Mutating a minibinder against a bacterial Rieske domain protein

A tyrosine sits in a loop beside an exposed strand of the target, a bacterial Rieske domain-containing protein. A 67-residue minibinder is modelled against this site. Every structure and effect on binding described here is computed, and however reasonable it looks, none has been measured.

Target sequence: MRQASVLPYLVLAGMGMLAMASSCRKPTTGGVPPVSVDISINVNNPAYADLAVTGGWLYLSGGSQGLIVYRSGPSDFVALDRHCTYQTANLCRVHVDSSQVIARDTTCCGSAFLITDGSLVQGPAALNLQRYSTSFNGTVLRIFN

Starting binder: QKYPVKVYFDDENGYISFIFEYEADSPSDFKKAKEELIKLNKDYEPEGFIENKDDDKEFIIAFKKKQ

Mutations always refer to the binder. Each trial is compared with the working design, the best so far, which changes only when mutations are said to be kept.

1. What do Ser17Phe, Glu47Ile and Gly48Met do together? They are predicted to be strongly deleterious, and no reliable binding pose emerges. In the binder's third strand, Glu47 had hydrogen-bonded to the target's Tyr48 and Asn42 backbone, and the Gly48 backbone to the same tyrosine. Ser17, in the second strand, only grazed the target. Lost hydrogen bonds or added bulk could be responsible.

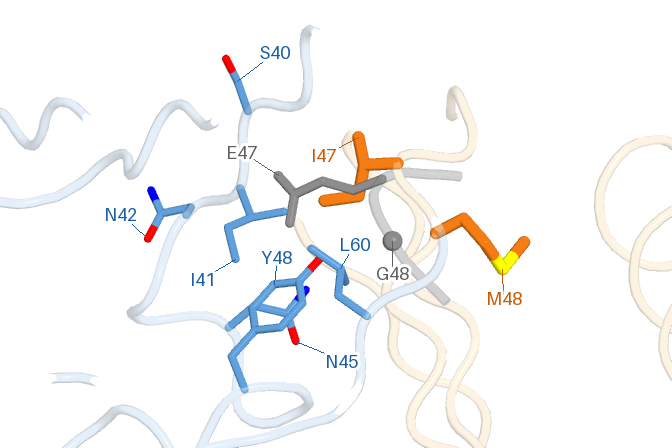
Glu47Ile and Gly48Met, overlaid on the earlier pose near target Ile41, Asn42 and Tyr48, with old side chains gray, new ones orange and target residues blue. Dashes in these pictures mark polar contacts in a single prediction; the description keeps to bonds found in a majority of the models.

2. How does Asn13Gly with Phe49Glu fare? The pair is predicted to be beneficial and is kept. Position 49, in the third strand, retains its backbone pairing with the target's Ser61, and the glutamate adds packing and a hydrogen bond to that serine. A polar partner plausibly suits Ser61, but the pose also shifts, and loop position 13 may contribute despite making no lasting contact.

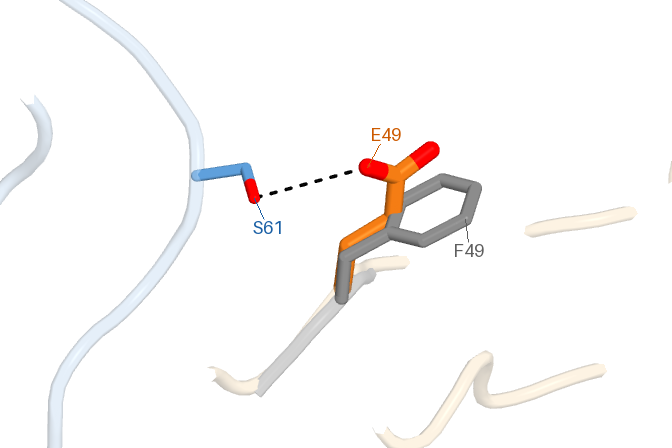
Phe49Glu beside target Ser61.

3. What follows from Gly48Pro and Lys53Tyr? The predicted effect is strongly deleterious, with no dependable pose. Proline lacks a backbone NH and constrains the strand where glycine bonded to the target's Tyr48. Tyrosine removes the charge with which Lys53, in a loop, formed a salt bridge to the target's Asp50. Either could be the cause.

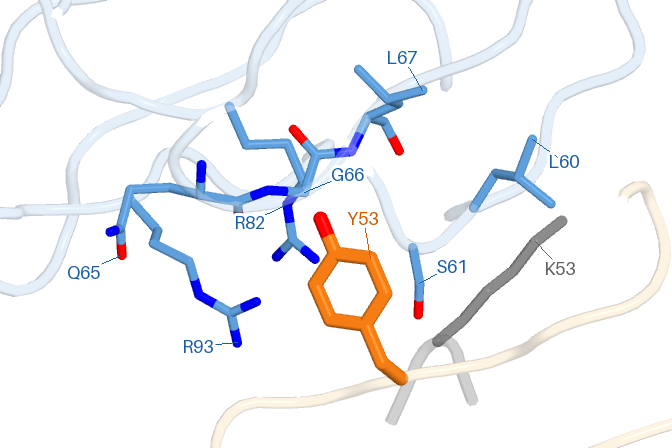
Lys53Tyr, overlaid on the earlier pose, with target residues including Leu60, Ser61, Arg82 and Arg93.

4. What about Asp56Gln alone? It is predicted to be deleterious. This loop aspartate formed a salt bridge with the target's Arg93, whereas the uncharged glutamine finds no stable partner and the pose moves. The charge pair probably helped position the binder.

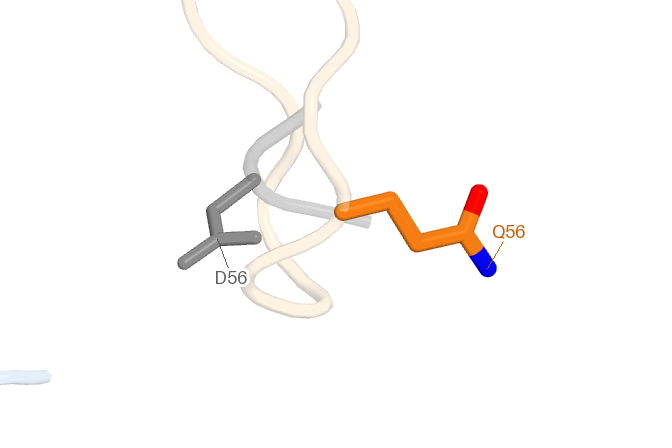
Asp56Gln, with the old binder overlaid on the new pose and no target residue close enough to draw.

5. What does Gly48Ala do? The prediction is neutral. Alanine packs against the target's Tyr48 in place of glycine's backbone hydrogen bond, while the binder's Ile50 loses contact with the target's Ala47. Gains and losses seem to cancel.

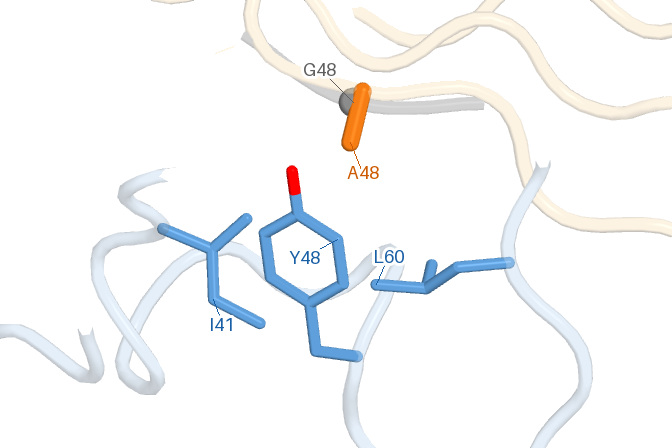
Gly48Ala among target Ile41, Tyr48 and Leu60.

6. How do Glu12Pro and Lys53His perform? Together they are predicted to be strongly deleterious. Histidine preserves lysine's packing on the target's Trp57 and the hydrogen bond to its backbone, but trades the Asp50 salt bridge for a hydrogen bond and packing. A mostly uncharged ring may suit that aspartate less well. Alternatively, proline could strain the loop at position 12, which has no lasting target contact.

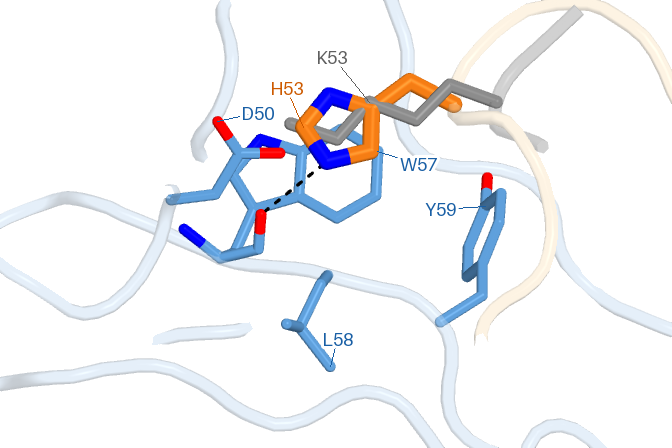
Lys53His beside target Asp50, Trp57, Leu58 and Tyr59.

7. What is the effect of Asp56Trp with Phe63Val? It is predicted to be deleterious. The salt bridge to the target's Arg93 disappears, while position 63, in the fourth strand, only brushes the target's Asn45 before and after. The pose shifts, and the binder's Glu47 and Ile50 stop packing on the target's Tyr48 and Leu58, respectively. This echoes trial 4, although valine may share the responsibility.

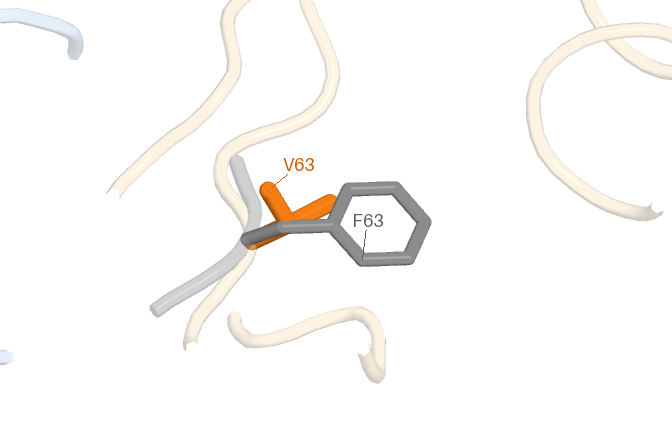
Phe63Val, with no target residue close enough to draw.

8. How does Ser17Asn fare? This mutation is predicted to be beneficial and is kept. Serine scarcely reached the target's Asn45 and Ala47, but the longer asparagine hydrogen-bonds to Asn45. That bond apparently outweighs the packing lost between binder Ile50 and target Leu58, and between binder Ala62 and target Tyr48.

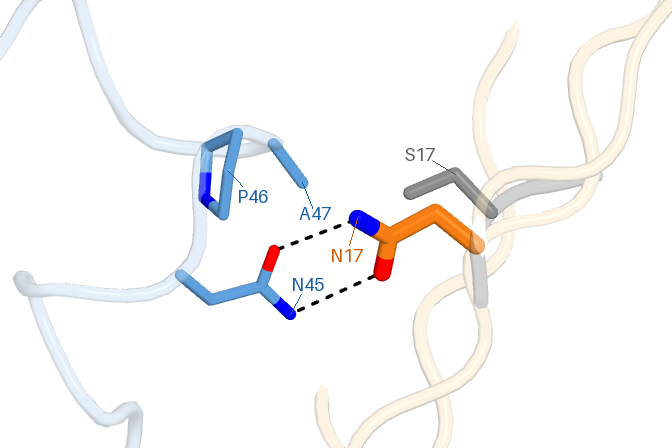
Ser17Asn beside target Asn45, Pro46 and Ala47.

9. What does Ala62Ser bring? It is predicted to be neutral. In the fourth strand, alanine made only glancing contact with the target's Asn45, Ala47 and Tyr48, and serine now hydrogen-bonds to Asn45. The new bond may merely repay the cost of taking a hydroxyl out of water.

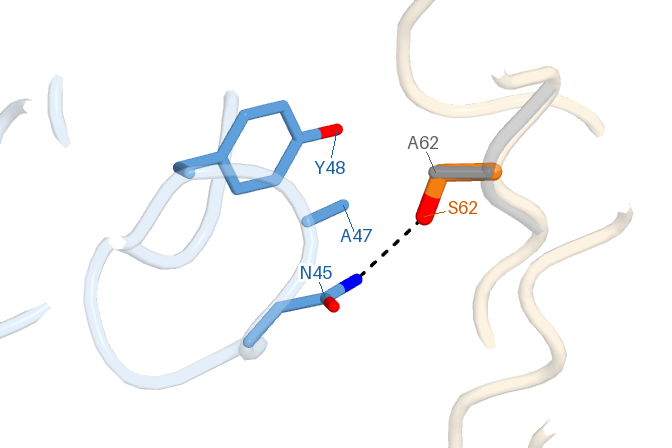
Ala62Ser near target Asn45, Ala47 and Tyr48.

10. What happens with Glu51Leu, Asn52Gly and Lys57Asn? The combination is predicted to be beneficial, and all three are kept. Position 51, in the third strand, maintains its backbone pairing with the target's Tyr59. Its packing moves from Tyr59 to Ser61, and its salt bridges to the target's Arg82 and Arg93 are lost. In the following loop, position 52 still only skims Tyr59, and position 57 has no regular contact. These contacts do not explain the gain, and no single mutation can be credited.

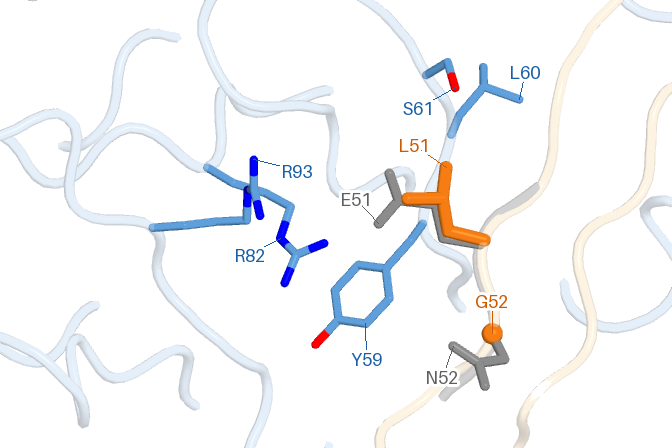
Glu51Leu and Asn52Gly near target Tyr59, Ser61, Arg82 and Arg93.

11. How do Pro4Lys, Gly48Ala and Lys64Ile act together? They are predicted to be strongly deleterious. Alanine packs on the target's Tyr48, which glycine now only grazes in the working design. The binder's Tyr8 gains packing on the target's Pro46, as do Ile50 and Leu51 on the target's Leu60. Positions 4, in a loop, and 64, in the fourth strand, make no lasting contact, so the contacts leave the decline unexplained.

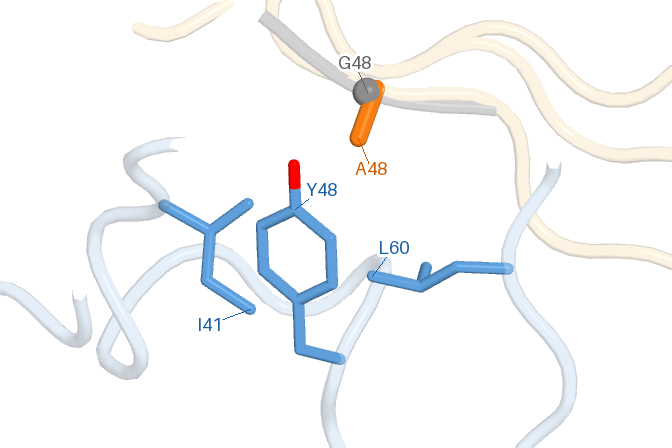
Gly48Ala with target Ile41, Tyr48 and Leu60.

12. What does Lys64Ile do by itself? Its predicted effect is neutral, and neither side chain holds a target contact. The previous result therefore probably arose from Pro4Lys, from Gly48Ala in this newer background, or from the combination.

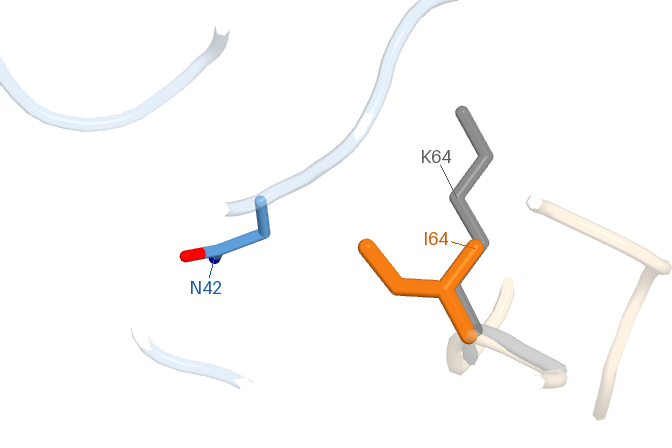
Lys64Ile near target Asn42.

13. What comes of Tyr15Ala, Asn17Asp and Ile50Pro? The set is predicted to be strongly deleterious, and the binder cannot be placed with confidence. Tyr15, in the second strand, had packed on the target's Asn45 and Pro46, Asn17 had bonded to Asn45, and Ile50 had rested on the target's Ala47 and Tyr48. Removing the ring, adding a charge or putting proline into the pairing strand could each do harm.

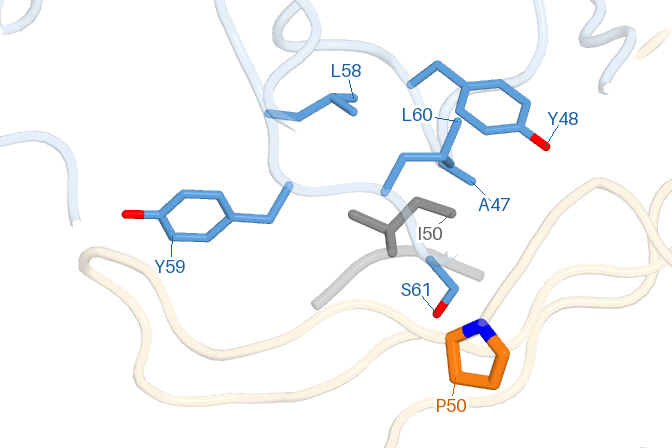
Ile50Pro, overlaid on the earlier pose near target Ala47, Tyr48 and Leu58 through Ser61.

14. And Tyr15Arg, Glu47Tyr and Ile50Phe? Again the prediction is strongly deleterious, with no trustworthy pose. Arginine replaces the ring that lay on the target's Pro46, while bulky aromatics replace both residues that packed on the target's Tyr48. Crowding or the loss of Glu47's carboxylate is plausible, but the effects cannot be separated.

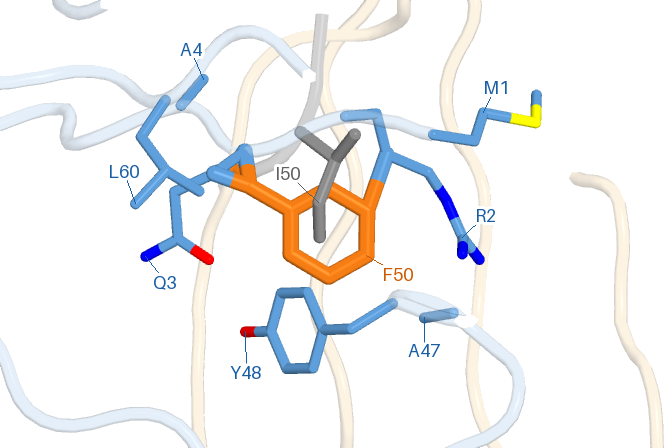
Ile50Phe with target residues including Ala47, Tyr48 and Leu60.

15. What is the effect of Ser28Asp? It is predicted to be neutral. Position 28 lies in the binder's helix, and neither residue engages the target, so the added charge presumably has little to act on.

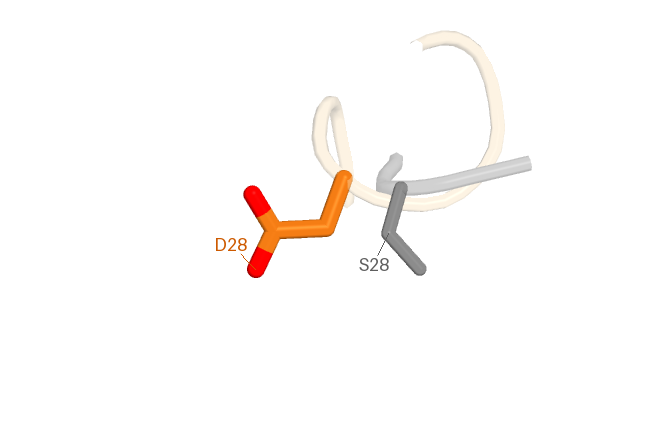
Ser28Asp, with no target residue close enough to draw.

16. How does Glu47Leu fare alone? It is predicted to be strongly deleterious, leaving no reliable pose. Glutamate packed against the target's Ile41 and Tyr48 while hydrogen-bonding to Tyr48 and the Asn42 backbone. Leucine could supply packing, but its side chain cannot make those bonds. The carboxylate thus appears to be an anchor, consistent with trials 1 and 14.

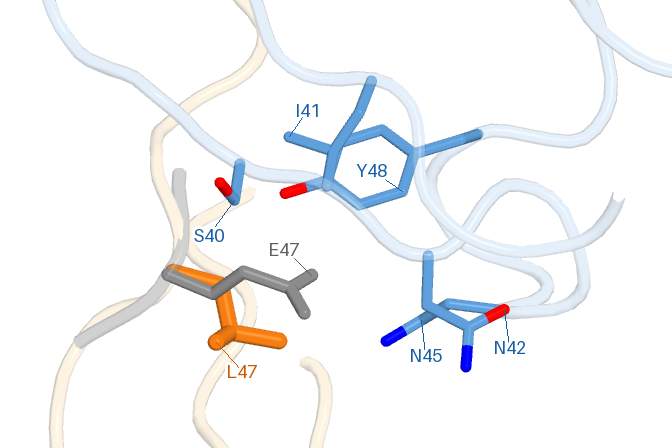
Glu47Leu near target Ile41, Asn42 and Tyr48.

17. What do Phe20Ile and Gly48Ala do? The pair is predicted to be deleterious. Alanine again packs on the target's Tyr48, and the binder's Ile50 and Leu51 reach the target's Leu60. However, Glu47 loses its bond to the target's Asn42 backbone, and Ile50 leaves the target's Ala47. The methyl group may displace its neighbours, though position 20, in the second strand and without target contact, could affect the fold.

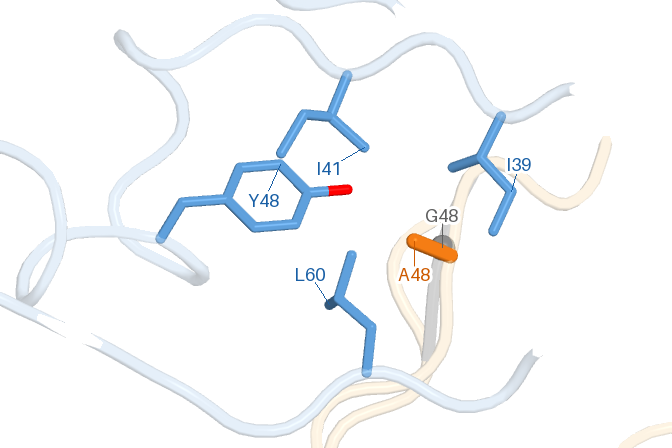
Phe20Ile's partner mutation, Gly48Ala, among target Ile39, Ile41, Tyr48 and Leu60.

The best design overall comes from trial 10 and carries Asn13Gly, Ser17Asn, Phe49Glu, Glu51Leu, Asn52Gly and Lys57Asn. It is predicted to be far better than the starting binder, and its interface is modelled with confidence.

Final binder: QKYPVKVYFDDEGGYINFIFEYEADSPSDFKKAKEELIKLNKDYEPEGEILGKDDDNEFIIAFKKKQ

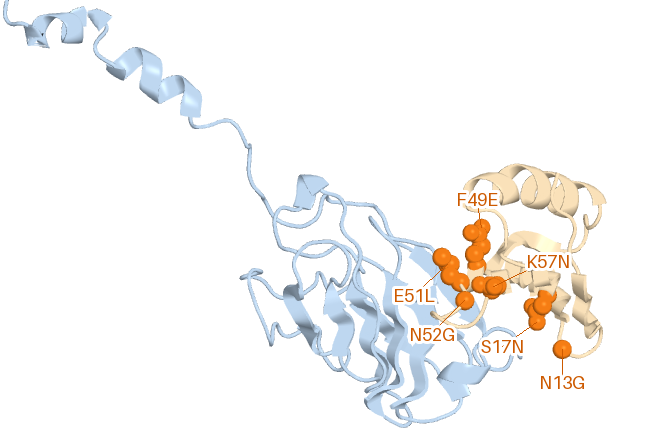
The final complex, with the target pale blue, the binder pale orange and side chains that differ from the start as orange spheres.

What does this target want? The predictions favor a binder strand whose backbone, at positions 49 and 51, pairs with the target's Ser61 and Tyr59. The clearest side-chain preference is glutamate at 47, bonding to the target's Tyr48 and Asn42 backbone. Asparagine at 17 is favored for reaching the target's Asn45.

With support only from combined mutations, the predictions also favor glutamate at 49 and leucine at 51 beside the target's Ser61, tyrosine at 15 over its Pro46, isoleucine at 50 against its Ala47 and Tyr48, and lysine at 53 by its Asp50 and Trp57. Position 48 seems best left as glycine, although alanine alone was neutral. Aspartate at 56 is worth retaining, though its salt bridge to the target's Arg93 is not among the final design's main contacts.

The predictions argue against hydrophobic replacements for Glu47 and, less certainly, against proline or extra bulk at 48 and 50. They also give little reason to add packing or a hydrogen bond for its own sake, especially where it disturbs contacts already in place.